Minibinder variants against a UspA domain-containing protein

The binder covers a surface of the UspA domain-containing protein that is built from strands, loops and helices. The strands present valines and glutamates, the neighbouring loops mix nonpolar and charged side chains, and the helical part is rich in arginine. The 63-residue minibinder meets this surface with its first and second helices.

Target sequence: MPQPALDRMVPFAGHPVVVGVVPGGDPLVVRTAAAWAGAAGSRVVAAFADTSRHVVEEHPDGSVTHAPLDPDSADDSWEDVEARLRAEVEHGLRGTGVAWELRYLAGRPDRALTHLARAVDAALIVVGTRAPGSTAHLRELVEGSVAAHLAHHQHRPVLTVPLAVVDWKELRTPWER

Starting binder sequence: SREEKYRRRALEINEKIVRRAERRWNATGDGEDRADIVSDMLDELDFIADFTARKIAEVRRAQ

All structures and binding effects described here are computed, and none is measured.

In the starting design, binder helix 1 runs from the target loop at Pro71 and Asp72 to the target strand between His54 and Glu57. Binder helix 2 faces target Arg8, Arg108, Arg111 and Arg118 with a row of acidic residues, then reaches target Leu69 and Asp70. Each step changes the current lead, meaning the best design so far, and is compared with it.

Step 1. D40S, in binder helix 2, is predicted to be helpful. Binder Asp40 forms a salt bridge with target Arg118, whereas Ser40 rests against target Arg111. Binder Asp43 also comes close to target Asp110, which carries the same charge. Losing an ion pair and gaining a possible repulsion do not obviously explain an improvement, though a small, neutral side chain may leave target Arg111 more room to settle against the helix. D40S is carried forward.

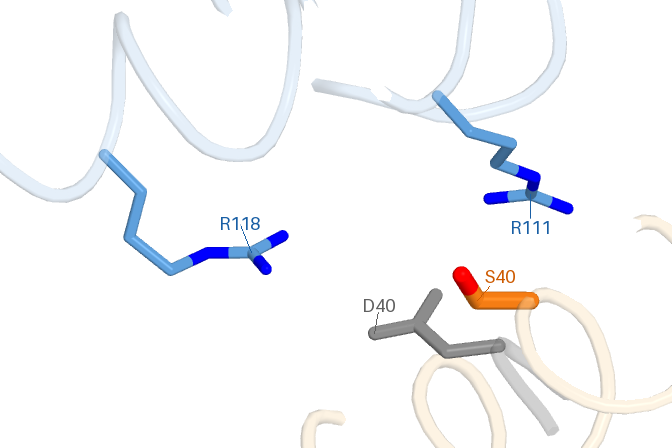
D40S beside target Arg111 and Arg118, with the old side chain in gray, the new one in orange and target residues in blue. Dashes in these pictures mark polar contacts in a single prediction; only those that persist from model to model count as bonds in the text.

Step 2. F47I, further along helix 2, is predicted to be very harmful. Binder Phe47 lies against target Thr51, Leu69, Gly107 and Arg108, loop residues that are spread out in sequence but meet in space. With Ile47, the binder cannot be placed reliably on the target. Isoleucine is also hydrophobic, but it is shorter and branches near the backbone, so it probably cannot span these loops as a flat ring does. Phe47 stays.

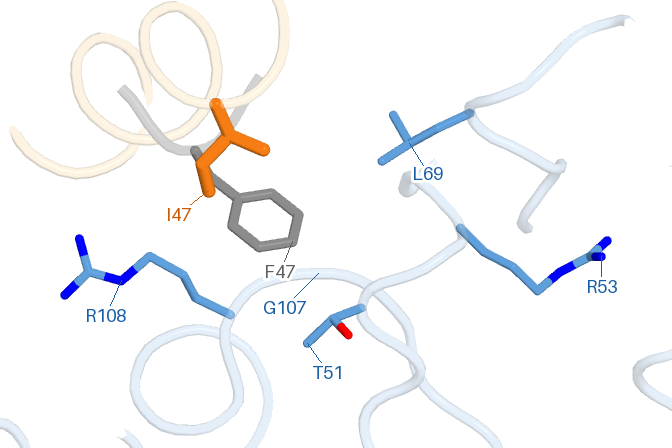
F47I among target Thr51, Arg53, Leu69, Gly107 and Arg108.

Step 3. R9K in helix 1 and F47A in helix 2 are made together, and the predicted effect is severely harmful. In the current lead, binder Arg9 hydrogen-bonds to the backbone of target Pro68 and leans on target Pro71. The variant has no dependable bound arrangement from which to read new contacts. Lysine keeps the charge but lacks arginine's broad hydrogen-bonding head, and alanine removes the ring that sits among the target loops. Either loss could be responsible, and neither change is kept.

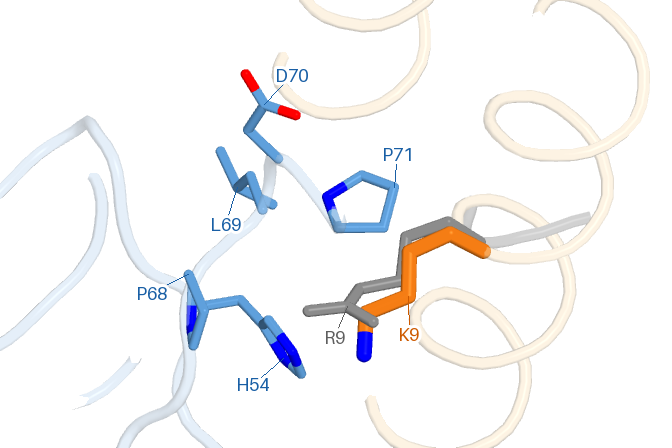
R9K near target His54, Pro68, Leu69, Asp70 and Pro71.

Step 4. The prediction for R24K, in helix 1, is that it is helpful. Binder Arg24 only grazes target Glu58 in the current lead, while Lys24 forms a salt bridge with it. Both side chains are positive, so the gain probably comes from geometry, with the shorter lysine placing its charge where the glutamate can meet it. The current lead now carries D40S and R24K.

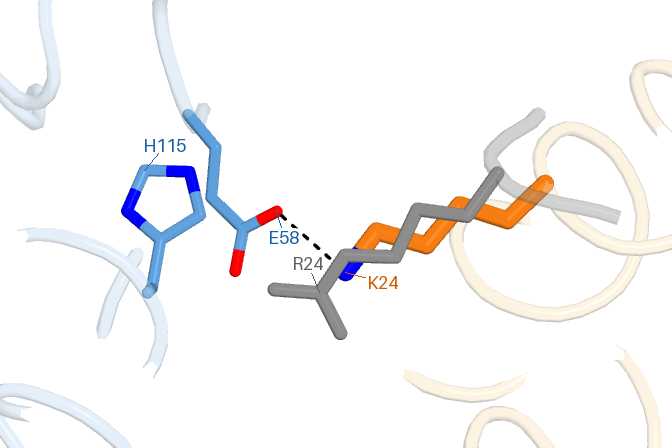
R24K with target Glu58 and His115.

Step 5. D50V, in helix 2, is predicted to be harmless, leaving the design about level. Neither Asp50 nor Val50 of the binder keeps a steady contact with the target. This may be why even a swap from a charged to a nonpolar side chain matters so little. With nothing gained, the current lead retains Asp50.

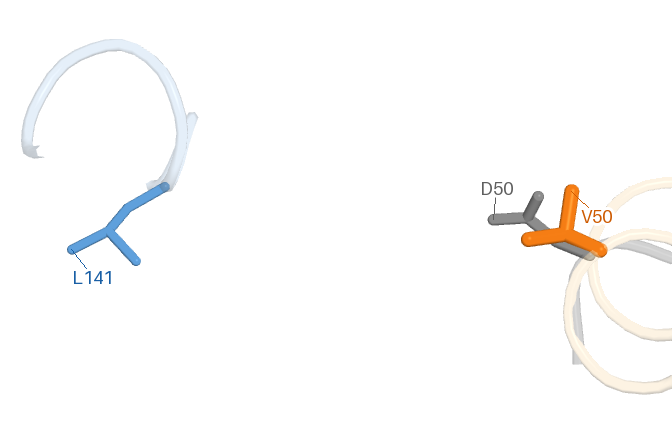
D50V with target Leu141.

Step 6. R20L, in helix 1, comes out as harmful in the prediction. Binder Arg20 lies along target Val55 and Glu58, donating a hydrogen bond to the valine's backbone and pairing with the glutamate's charge. Leu20 still touches target Glu58 but can make neither polar interaction. A new contact between binder Ile48 and target Leu69 apparently does not make up the difference. The change is dropped.

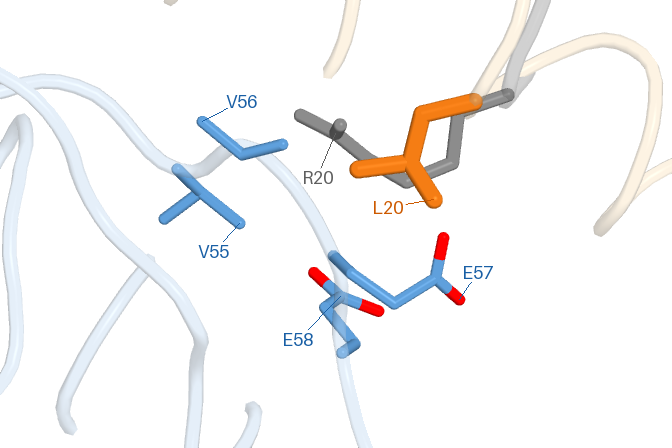
R20L alongside target Val55, Val56, Glu57 and Glu58.

Step 7. I13N, also in helix 1, is predicted to be strongly harmful. Binder Ile13 nestles against target His54 and Leu69. Asn13 stays in contact with the histidine and adds a hydrogen bond to it, but loses the leucine. The site seems to need nonpolar bulk: an amide must shed water to enter the interface, and the new bond may not repay that cost. Ile13 is retained.

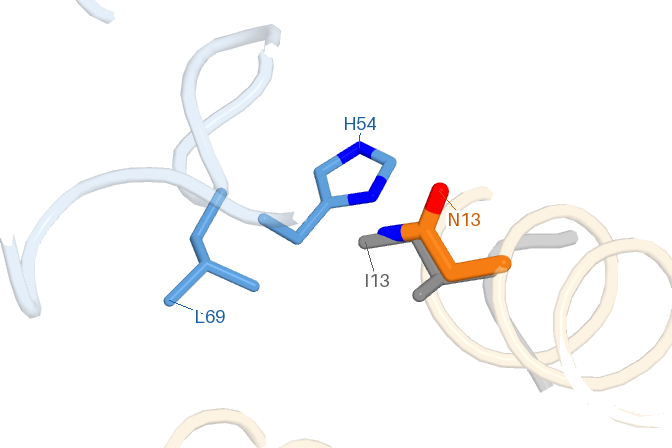
I13N next to target His54 and Leu69.

Step 8. For F47T, in helix 2, the computed effect is very harmful. Binder Thr47 only brushes target Arg108, and the packing of Phe47 against target Thr51, Leu69 and Gly107 is gone. Binder Asp43 no longer sits near the like charge of target Asp110, but any relief appears minor beside that loss. As with isoleucine, a short, branched side chain seems unable to fill the site. The current lead is unchanged.

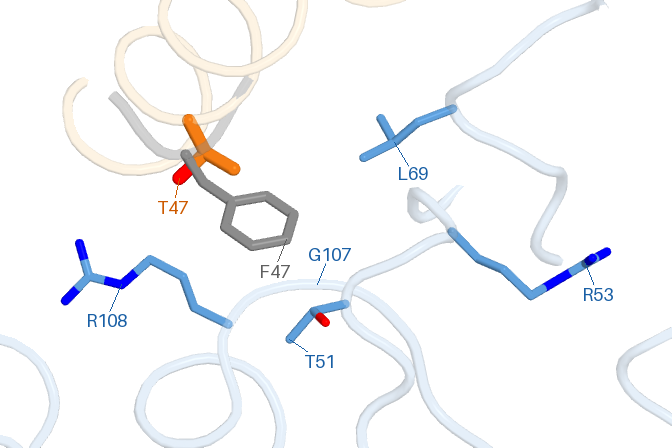
F47T with target Thr51, Arg53, Leu69, Gly107 and Arg108.

Step 9. R9M and R20I, both in helix 1, are together predicted to be highly harmful. In the current lead, binder Arg9 hydrogen-bonds to the target backbone at Pro68 and Leu69, while binder Arg20 engages the backbone of target Val55 and the charge of target Glu58. Methionine and isoleucine side chains cannot supply these bonds, and the variant's position on the target becomes uncertain. Lost polar anchoring is a plausible cause, although the share of each change is unknown. Both arginines stay.

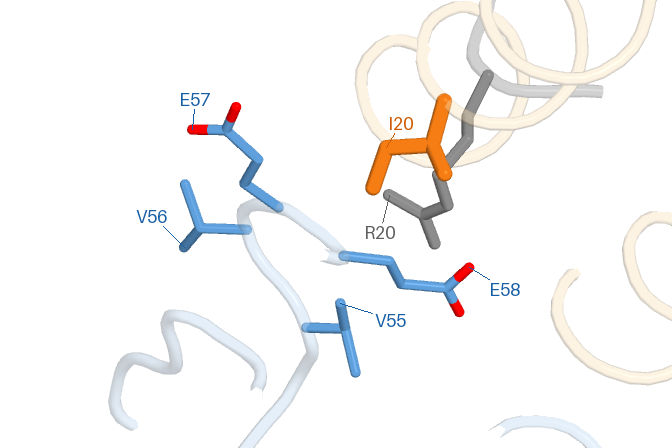
R20I beside target Val55, Val56, Glu57 and Glu58.

Step 10. R2K, at the start of helix 1, is harmless by prediction, with no clear gain. Binder Arg2 forms a salt bridge with target Asp72, whereas Lys2 has no lasting contact with the target. The bridge therefore seems to contribute little, as is common for ion pairs near a flexible chain end. The change is not adopted.

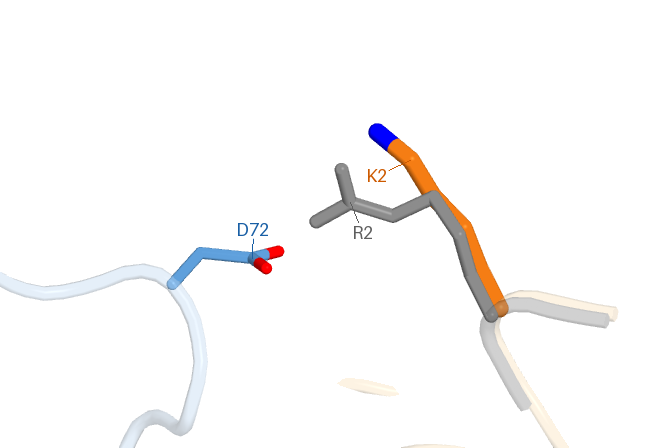
R2K with target Asp72.

Step 11. S39D, in helix 2, is predicted to be neutral. Binder Ser39 hydrogen-bonds to target Arg111, which Asp39 scarcely reaches. An acid near an arginine might be expected to form a salt bridge, but none appears. General charge attraction may offset the lost hydrogen bond, or the bond may be worth little. The current lead keeps Ser39.

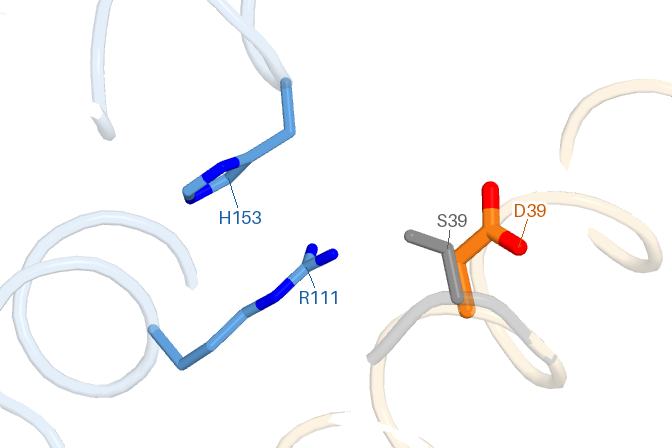
S39D with target Arg111 and His153.

Step 12. Combining R2Q in helix 1 with D36E in helix 2 is predicted to be harmless but no improvement. Binder Gln2 keeps only a faint contact with target Asp72 in place of the salt bridge. Binder Asp36 pairs with target Arg111 and Arg118, while the longer Glu36 pairs with Arg111 alone. The lost bridges appear dispensable here, unless the two changes have effects that cancel. Neither is carried forward.

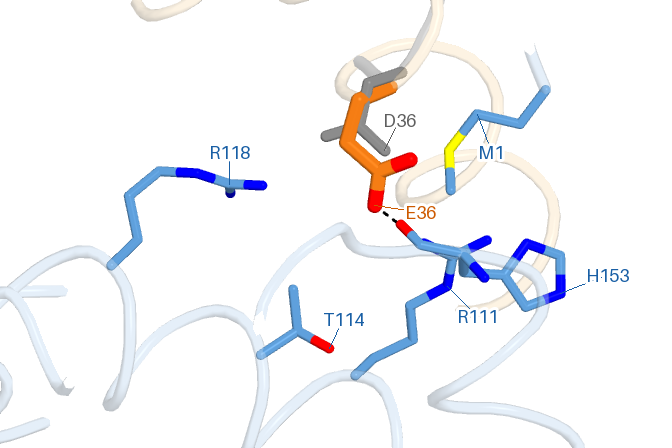
D36E with target residues including Arg111, Thr114, Arg118 and His153.

Step 13. F47L and F51W, a turn apart in helix 2, are predicted to be harmful as a pair. Binder Leu47 keeps the contact with target Gly107 but loses Thr51, Leu69 and Arg108. Binder Trp51 covers target Leu69 and Asp70, as Phe51 does, and extends to target Pro71. Thinner packing at position 47 would fit the earlier steps, but neither change is tested alone, so it is unclear why the setback is smaller than with F47I or F47T. Both phenylalanines remain.

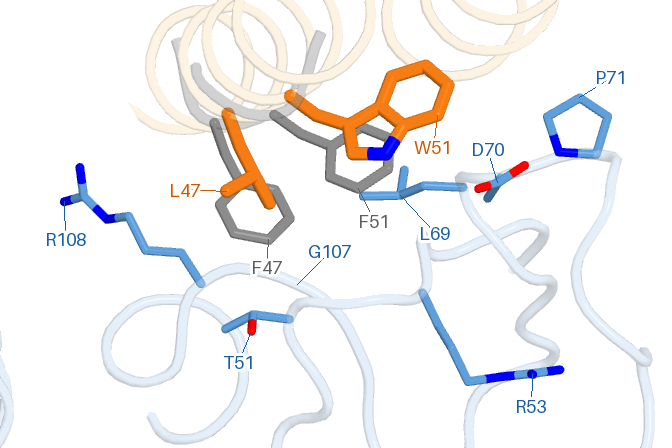
F47L and F51W among target Thr51, Arg53, Leu69, Asp70, Pro71, Gly107 and Arg108.

Step 14. L11A and K16I, both in helix 1, are predicted to be helpful as a pair. Binder position 11 has no steady target contact as either leucine or alanine. Binder Lys16 has none either, but Ile16 settles against target Val56 on the strand. This meeting of nonpolar side chains is a reasonable explanation, though an indirect effect of Ala11 cannot be separated from it. Both changes join D40S and R24K in the current lead.

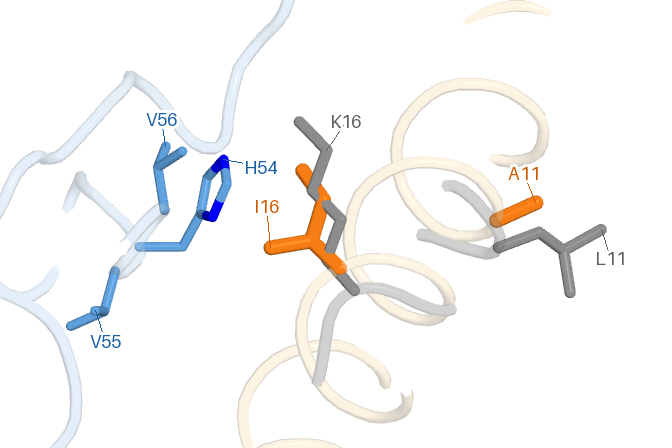
K16I and L11A with target His54, Val55 and Val56.

Step 15. Y6N and K24N, toward opposite ends of helix 1, have a very harmful predicted effect. In the current lead, binder Tyr6 rests on target Pro71 and binder Lys24 pairs with target Glu58. The variant yields no trustworthy placement, so its contacts are unknown. Asparagine offers neither an aromatic face for the proline nor a charge for the glutamate, and either loss, or both, may loosen the helix from the target. The pair is set aside.

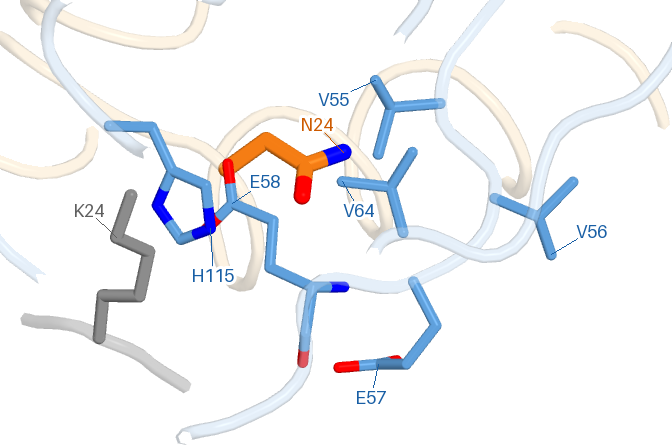
K24N, with the variant laid onto the earlier design's pose, near target Val55, Val56, Glu57, Glu58, Val64 and His115.

Step 16. K5Q, early in helix 1, is predicted to be harmless, with essentially no net effect. Binder Lys5 lies against target Pro71 and forms a salt bridge with target Asp72, while Gln5 only skims both. Binder Tyr6 picks up a contact with target Asp70, which may compensate. As at binder position 2, a bridge to target Asp72 seems optional. Lys5 stays.

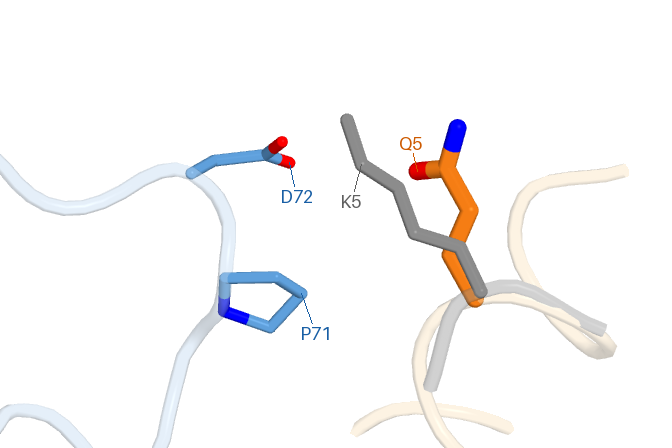
K5Q beside target Pro71 and Asp72.

The best design overall is the lead from step 14, carrying L11A, K16I, R24K and D40S. It is predicted to be far better than the starting design, and its interface is modelled with confidence.

Final binder sequence: SREEKYRRRAAEINEIIVRRAERKWNATGDGEDRADIVSSMLDELDFIADFTARKIAEVRRAQ

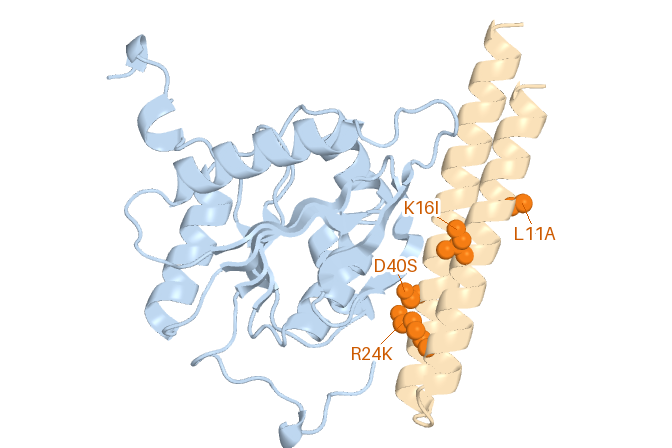
The whole final complex, with the target in pale blue, the binder in pale orange and the side chains that differ from the start as orange spheres.

Against this target, the predictions favor nonpolar packing around target Leu69, supplied by binder Phe47 and Ile13. Position 47 appears to need a large, flat ring, since every variant with a smaller side chain there fares worse, and position 13 prefers a hydrophobic side chain to an amide. Along the target strand, they favor binder Arg20, which reaches both the Val55 backbone and Glu58, and binder Lys24 as another partner for that glutamate. Binder Ile16 against target Val56, and binder Tyr6 and Arg9 against the target stretch from Pro68 to Pro71, also look favorable, though the evidence comes only from paired changes.

Facing the target's arginines, the best design keeps acids at binder positions 32, 36 and 43, but position 40 does better with a small, neutral serine than with aspartate. Binder positions 2, 5, 36, 39 and 50 tolerate the substitutions tried, so not every salt bridge seems to matter. The predictions argue against shrinking binder Phe47, making position 13 polar, or replacing the arginines that reach the target backbone with nonpolar side chains.